# Shaping a minibinder for an Agathobacter rectalis DNA-binding protein

An asparagine, able both to give and to accept hydrogen bonds, sits in a loop of the target, a DNA-binding protein from Agathobacter rectalis.

The target sequence: MHICLKRKVKVFIMGIIENNTVLNVMPVGFDNRLSRKALIGICGLSDRQVRKAIEDIVESKQAIIINMHKGYFIPNLENKTDRDYYRLFISQEESRINKLNKKMKSYNKMSEKILSDLNE

The starting minibinder, 80 residues long: MYRYRLILKNGEEVVLTIYAFEDDGEDRLAIIFRFPNGEVEVFSEPGSGDDREKALKKALDLFKERVDPKGEIEKVERLN

This is the structural model for those sequences.
């Protein structure tokens, strides 16, 4: 009974703490970029935890974090080089999305014919 | 990992962490300043973690140049 009371609050906070830990040490500017290995060591988190935290921070719109030349950073949009890296990163992500969309159009077209035949 | 407390003339304390890492065969230092309000500033610089005094000098020069030019460091306390 007493042991169960000690652990009941901890679960809700873990993802928020990990995200804040990573965000707090995330550098601004390409020149200050940190490798994932450095982030792991600085934060005391696993590789999976660091990757998850970065994903969560970006998806929740807390910061823009990009990875260029094996390093993570928040781009300094007042710096031309950082703006260029941000544009390149976005272009690479858009290319991935377009490729997936093309594949899904093929699947959807085939599925419509198959599903239409089954209904009739 | 090297840790110091920077005591400023205005009485504020900044915690300095220096973390040595390697990136693509190059020795680098992550230089991290934690301010009393919880804000953190992080820099990456070329440098070896083997010379503690040289790493500290680089971090202190960086603090004066790019972090808090108005703040004068009164004392540096080694934490580890």

The structures here are computed, so every effect on binding is a prediction rather than a measurement. Each round makes substitutions in the reference, the best binder so far, and they carry forward only if the variant scores above it.

## Round 1: V40Q and F43K

What happens when Val40 and Phe43, on the binder's fourth strand, turn polar? Their contacts are unknown, since the starting design cannot be placed reliably on the target.

The variant scores about level with the reference, and its placement is also uncertain.

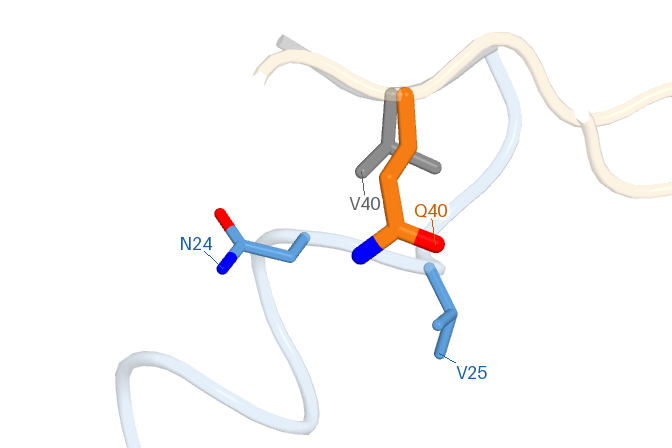
V40Q is shown with the old side chain in gray, the new one in orange, and target Asn24 and Val25 in blue. In every panel, a dashed line is a polar contact in that particular model; only those that persist from model to model count as bonds in the text.

## Round 2: A30V

Does enlarging Ala30, on the binder's third strand, help?

The design scores below the reference. Neither has a dependable binding mode, so contacts offer no explanation.

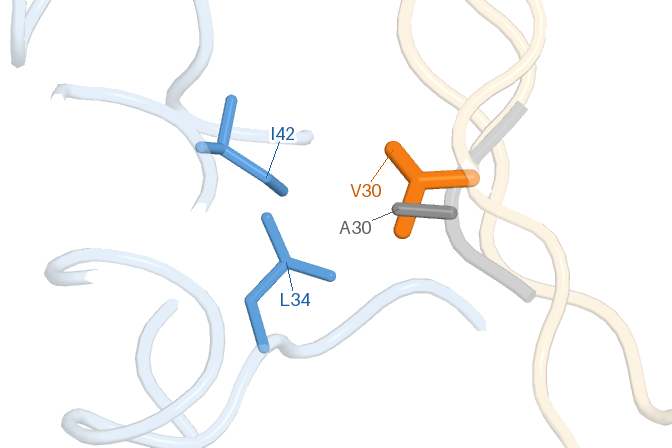
A30V is shown with target Leu34 and Ile42.

## Round 3: F21R

How does arginine fare in place of Phe21, on the binder's second strand?

It scores below the reference, still without a clear placement. Losing a hydrophobic ring may be the cost.

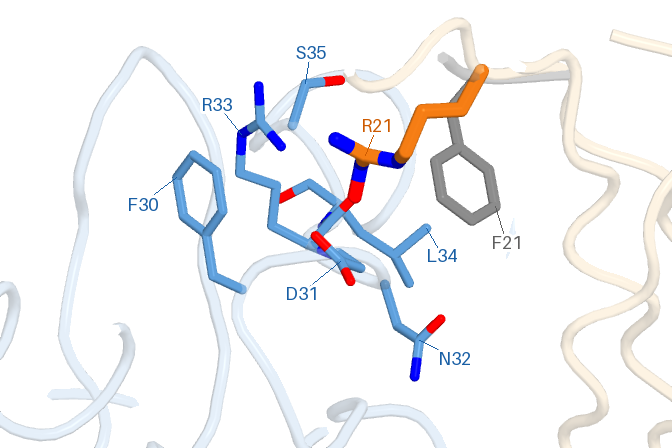
F21R appears with target Phe30 through Ser35, the old binder overlaid on the new pose.

## Round 4: S44D

What if Ser44, on the binder's fourth strand, becomes negatively charged?

Aspartate scores below the reference. The binder remains unsettled, leaving the cause open.

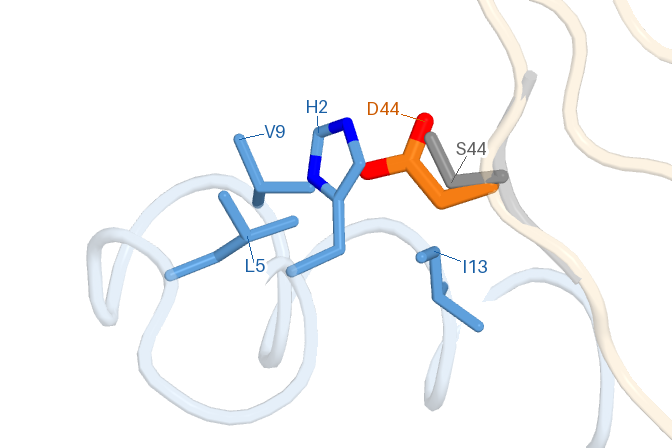
S44D appears with target His2, Leu5, Val9 and Ile13, the old binder overlaid on the new pose.

## Round 5: Y19N and S44L

And if binder Ser44 becomes leucine while second-strand Tyr19 becomes asparagine?

The pair scores below the reference. With no trustworthy interface to inspect, neither substitution can be singled out.

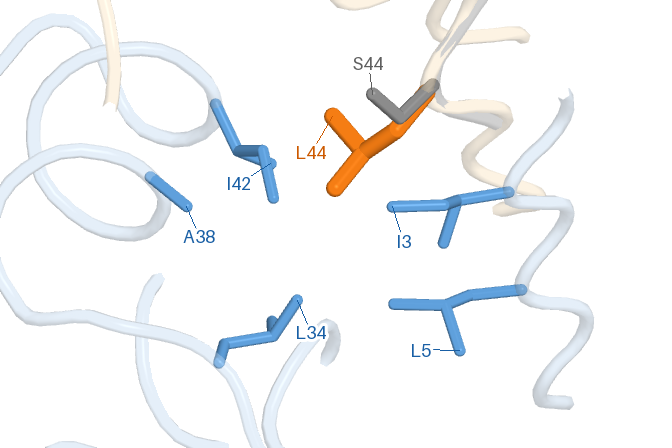
S44L appears with target Ile3, Leu5, Leu34, Ala38 and Ile42, the old binder overlaid on the new pose.

## Round 6: R34Q and S44N

What do neutral amides do in place of binder Ser44 and third-strand Arg34, neither of which has known partners?

The variant scores above the starting design and becomes the reference. It now has a defined position, with binder Asn44 resting against target Asn32, hydrogen bonding to it through the binder's backbone, and also bonding to the backbone of target Arg33. Binder Gln34 makes no lasting contact. Asn44 is therefore the likelier contributor, though the substitutions are not tested separately.

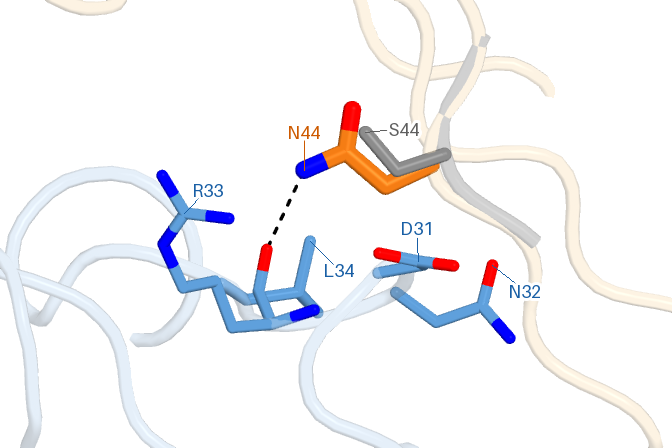
S44N appears with target Asp31 through Leu34, the old binder overlaid on the new pose.

## Round 7: F21D, E41R and V67Y

What follows from changing binder Phe21, Glu41 and Val67 together? Phe21 lies against target Leu34 and Ala38, while Glu41 meets target Lys6 and Val67, in the binder's helix, just grazes it.

The combination scores below the reference and loses its clear placement. Putting a carboxylate against a hydrophobic patch is a plausible cause, but the other substitutions may contribute.

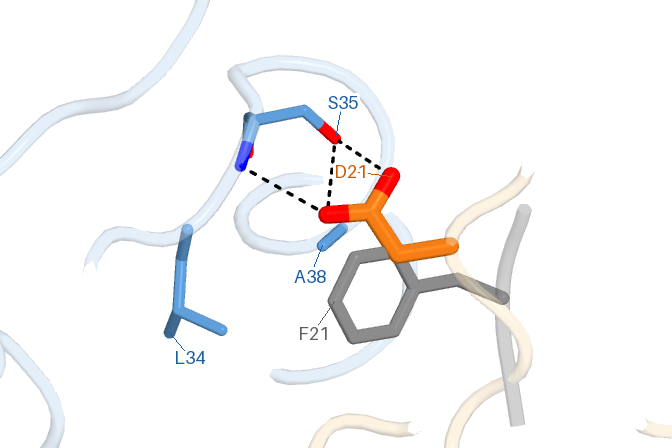
F21D is shown with target Leu34, Ser35 and Ala38.

## Round 8: Y19Q and I32V

How do smaller side chains serve at binder Tyr19 and Ile32? The tyrosine covers Ala38, Gly41 and Ile42 on a target helix, and Ile32 reaches that same Ile42 from the third strand.

The result scores below the reference, with no reliable docking. Together, the substitutions probably strip too much nonpolar surface from this contact.

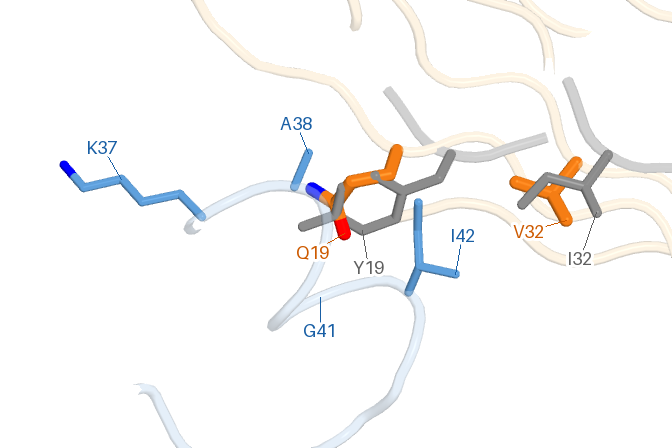
Y19Q and I32V are shown with target Lys37, Ala38, Gly41 and Ile42.

## Round 9: E39L and N44F

What if binder Glu39 and Asn44 become hydrophobic? Glu39 touches target Lys6 and Lys8, and Asn44 bonds to target Asn32 and Arg33.

This design scores far below the reference and can no longer be placed with confidence. Phenylalanine's side chain cannot replace an amide's hydrogen bonding, which may explain much of the drop.

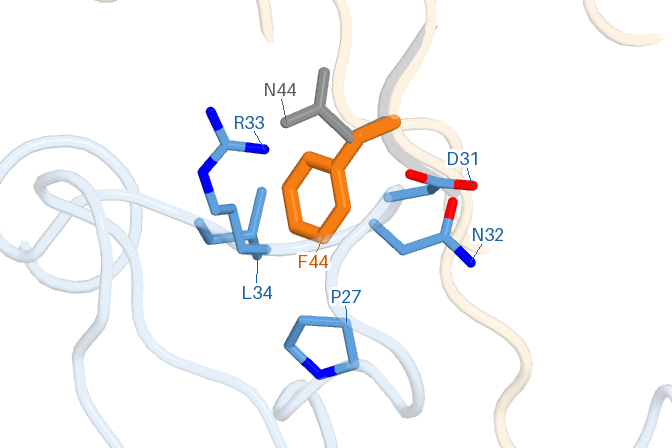
N44F appears with target Pro27 and Asp31 through Leu34, the variant overlaid on the earlier pose.

## Round 10: E45R

Does reversing the charge of binder Glu45, a fourth-strand residue with no steady partner, matter?

Arginine scores above the reference and is kept. It hydrogen bonds to target Asn32, and the binder shifts, parting its Glu39 from target Lys8 and its Glu41 from target Lys6. The added hold on the loop appears to outweigh those losses.

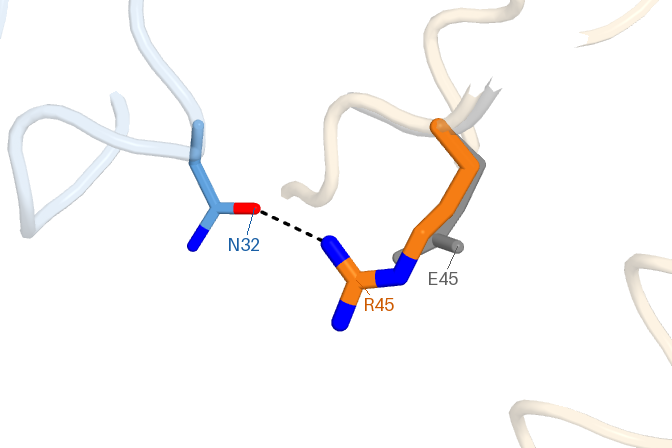
E45R is shown with target Asn32.

## Round 11: Y19F

What does removing the hydroxyl do to binder Tyr19, which lies over target Ala38, Gly41 and Ile42?

Phenylalanine scores about the same as the reference, so tyrosine stays. The binder moves, but the ring keeps the same partners, suggesting that it matters more than the hydroxyl. Glycine has no side chain and can leave room for a flat ring against a helix.

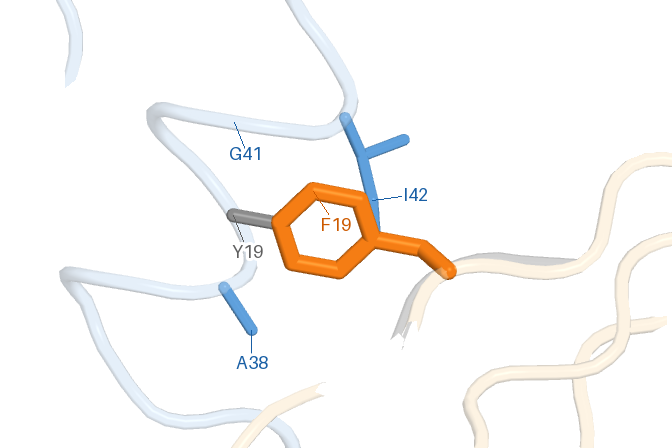
Y19F appears with target Ala38, Gly41 and Ile42, the old binder overlaid on the new pose.

## Round 12: R3P, R45K and L79N

How does the binder respond to replacing first-strand Arg3, Arg45 and loop residue Leu79? Only Arg45 has a steady partner, target Asn32.

The variant scores below the reference. Its position shifts, and none of the new residues holds the target. The shorter lysine may miss Asn32, and proline may also disturb the first strand.

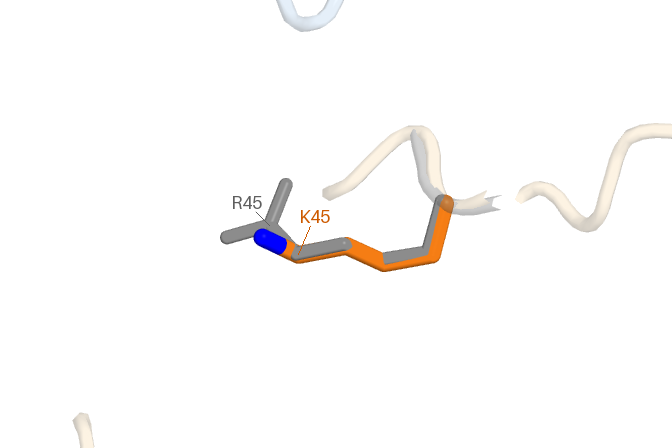
R45K appears with the old binder overlaid on the new pose and no target residue near enough to draw.

## Round 13: V15L and N44H

What comes of leucine at binder Val15 and histidine at Asn44? Val15, on the second strand, has no regular target contact, while Asn44 bonds to target Asn32 and Arg33.

The pair scores far below the reference, and the binding mode becomes uncertain. Histidine can form hydrogen bonds, but its bulkier ring may not match the loop's geometry. An effect of V15L cannot be excluded.

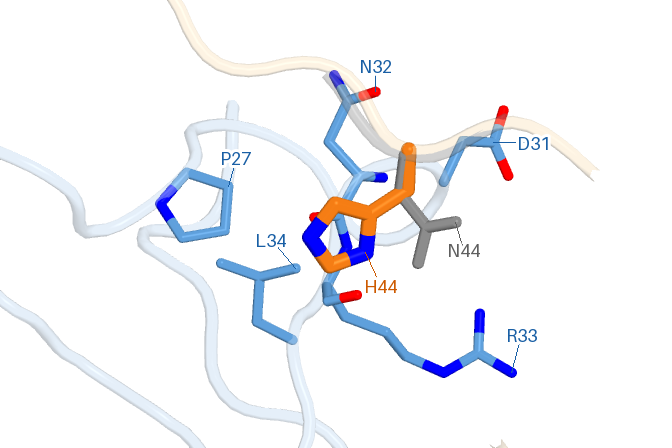
N44H appears with target Pro27 and Asp31 through Leu34, the variant overlaid on the earlier pose.

## Round 14: F21M

How does methionine compare with binder Phe21 against target Leu34 and Ala38?

It scores below the reference. Met21 keeps both partners, and binder Val42 gains contact with target Leu34, so the contacts alone do not explain the decline. A broad, rigid ring may fit here better than a flexible chain.

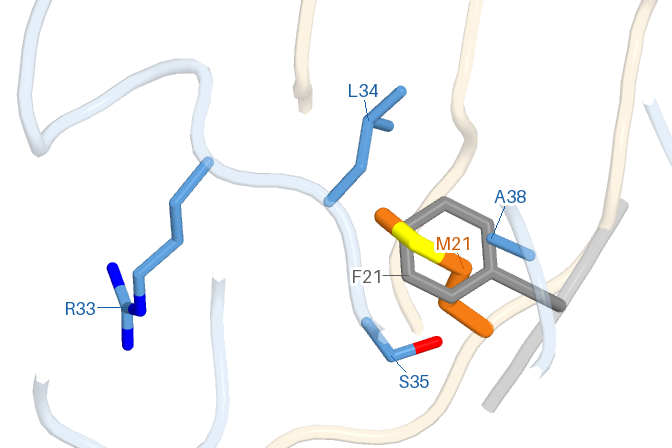
F21M is shown with target Arg33, Leu34, Ser35 and Ala38.

## Round 15: Y19K

What if lysine replaces binder Tyr19 over target Ala38, Gly41 and Ile42?

This single substitution scores far below the reference. Lys19 still reaches target Gly41 and Ile42 but loses Ala38. A narrow, charged chain is probably a poor cover for this nonpolar surface.

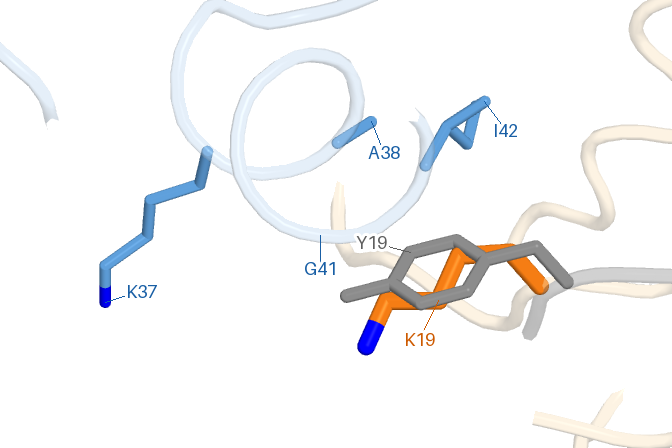
Y19K is shown with target Lys37, Ala38, Gly41 and Ile42.

## Round 16: V40S

What does serine do in place of binder Val40, which leans on target Asn24?

It scores above the reference and carries forward. Ser40 hydrogen bonds to the backbone of target Asn24, so a small hydroxyl seems to suit this polar spot better than valine's methyl groups.

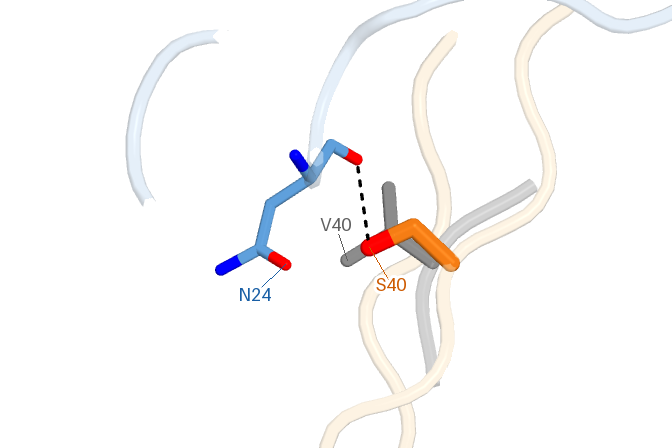
V40S is shown with target Asn24.

## Round 17: M1A, Y19F and R28F

How does Y19F fare alongside substitutions at binder Met1 and third-strand Arg28? Met1 touches target Ile42, Tyr19 covers the target helix, and Arg28 brushes target Asp31.

The trio scores far below the reference. Phe19 keeps the ring's contacts, but Ala1 and Phe28 have no steady partners. Binder Asp24 gains a salt bridge to target Lys70, and binder Ser40 adds packing and hydrogen bonding with target Asn24. Since Y19F alone makes little difference in round 11, M1A, R28F or the combination is the likelier cause.

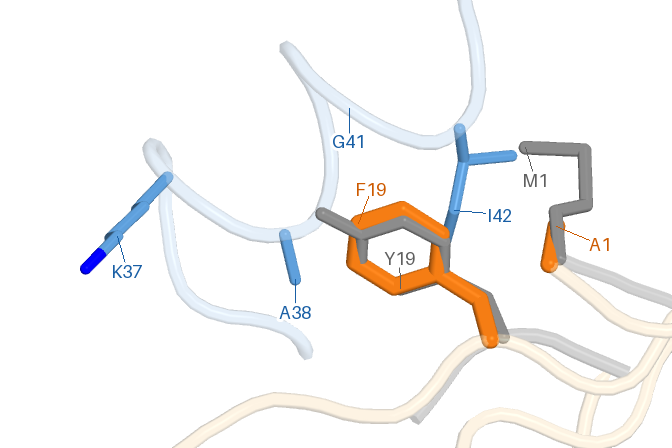
Y19F and M1A are shown with target Lys37, Ala38, Gly41 and Ile42.

## Round 18: R3K, V15E and E41H

Does changing binder Arg3, Val15 and Glu41 matter, when none consistently touches the target?

The variant scores above the reference, and all three substitutions are kept. The new residues also lack steady partners, so the contacts leave this gain unexplained.

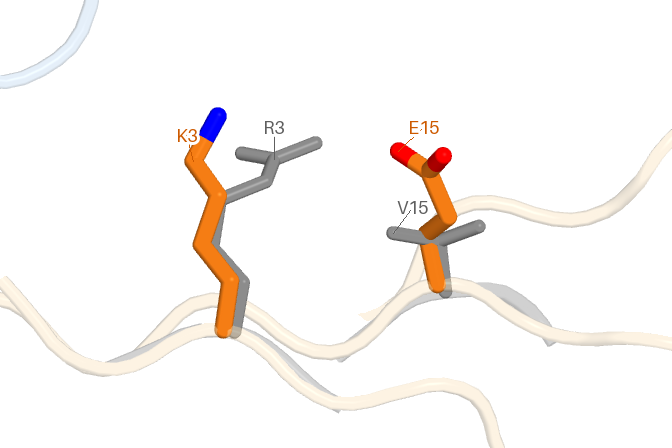
R3K and V15E are shown with no target residue near enough to draw.

## Round 19: Y19V, S40A and N44E

What happens when binder Tyr19, Ser40 and Asn44 change at once? On the target, they respectively engage the helix around Gly41, the Asn24 backbone and the Asn32 loop.

The design scores far below the reference and docks differently. Binder Val19 meets target Phe12 and Ile16, Ala40 meets target Ile17, and Glu44 meets target Leu5. Removing the ring, hydroxyl and amide together probably leaves too little to hold the earlier arrangement.

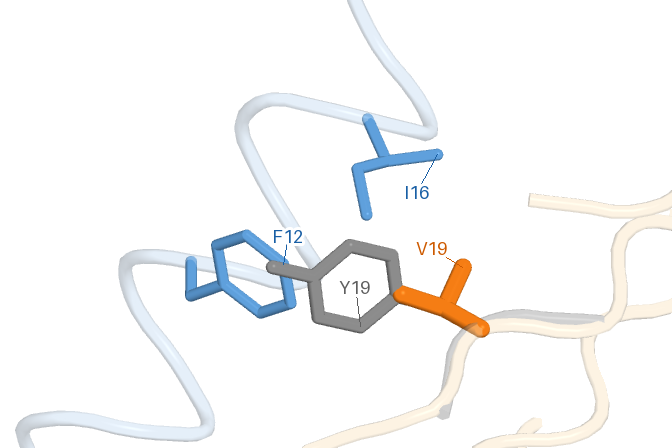
Y19V appears with target Phe12 and Ile16, the old binder overlaid on the new pose.

## What does this target want from a binder?

The best design comes from round 18 and carries R3K, V15E, R34Q, V40S, E41H, S44N and E45R. It scores far above the start, with a confidently predicted interface.

Its sequence: MYKYRLILKNGEEVELTIYAFEDDGEDRLAIIFQFPNGESHVFNRPGSGDDREKALKKALDLFKERVDPKGEIEKVERLN

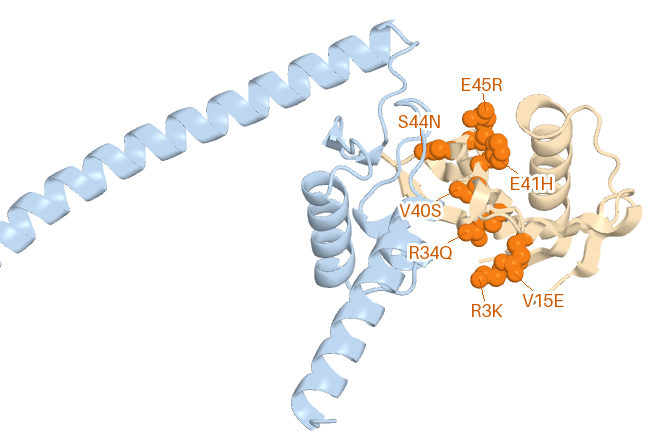
The final complex shows the target in pale blue, the binder in pale orange, and side chains that differ from the start as orange spheres.

The predictions favor a hydrophobic patch supported by well-placed hydrogen bonds. Binder position 19 does best with tyrosine or phenylalanine over target Ala38, Gly41 and Ile42, and position 21 with phenylalanine against target Leu34 and Ala38. Binder Met1 and Ile32 also cover target Ile42, binder Ile32 and Val42 meet target Val25, and Val42 reaches target Pro27, though none of these is tested alone.

On the polar side, the predictions favor binder Asn44 against target Asn32 and Arg33, binder Arg45 reaching that same Asn32, and binder Ser40 at the backbone of target Asn24. Binder Asp23, never varied, adds a modelled salt bridge to target Arg33.

They disfavor giving up the aromatic rings at binder positions 19 and 21. Acidic or bulky residues at 44, lysine at 45 and trimming around target Ile42 also look best avoided, although most of that evidence comes from combined substitutions.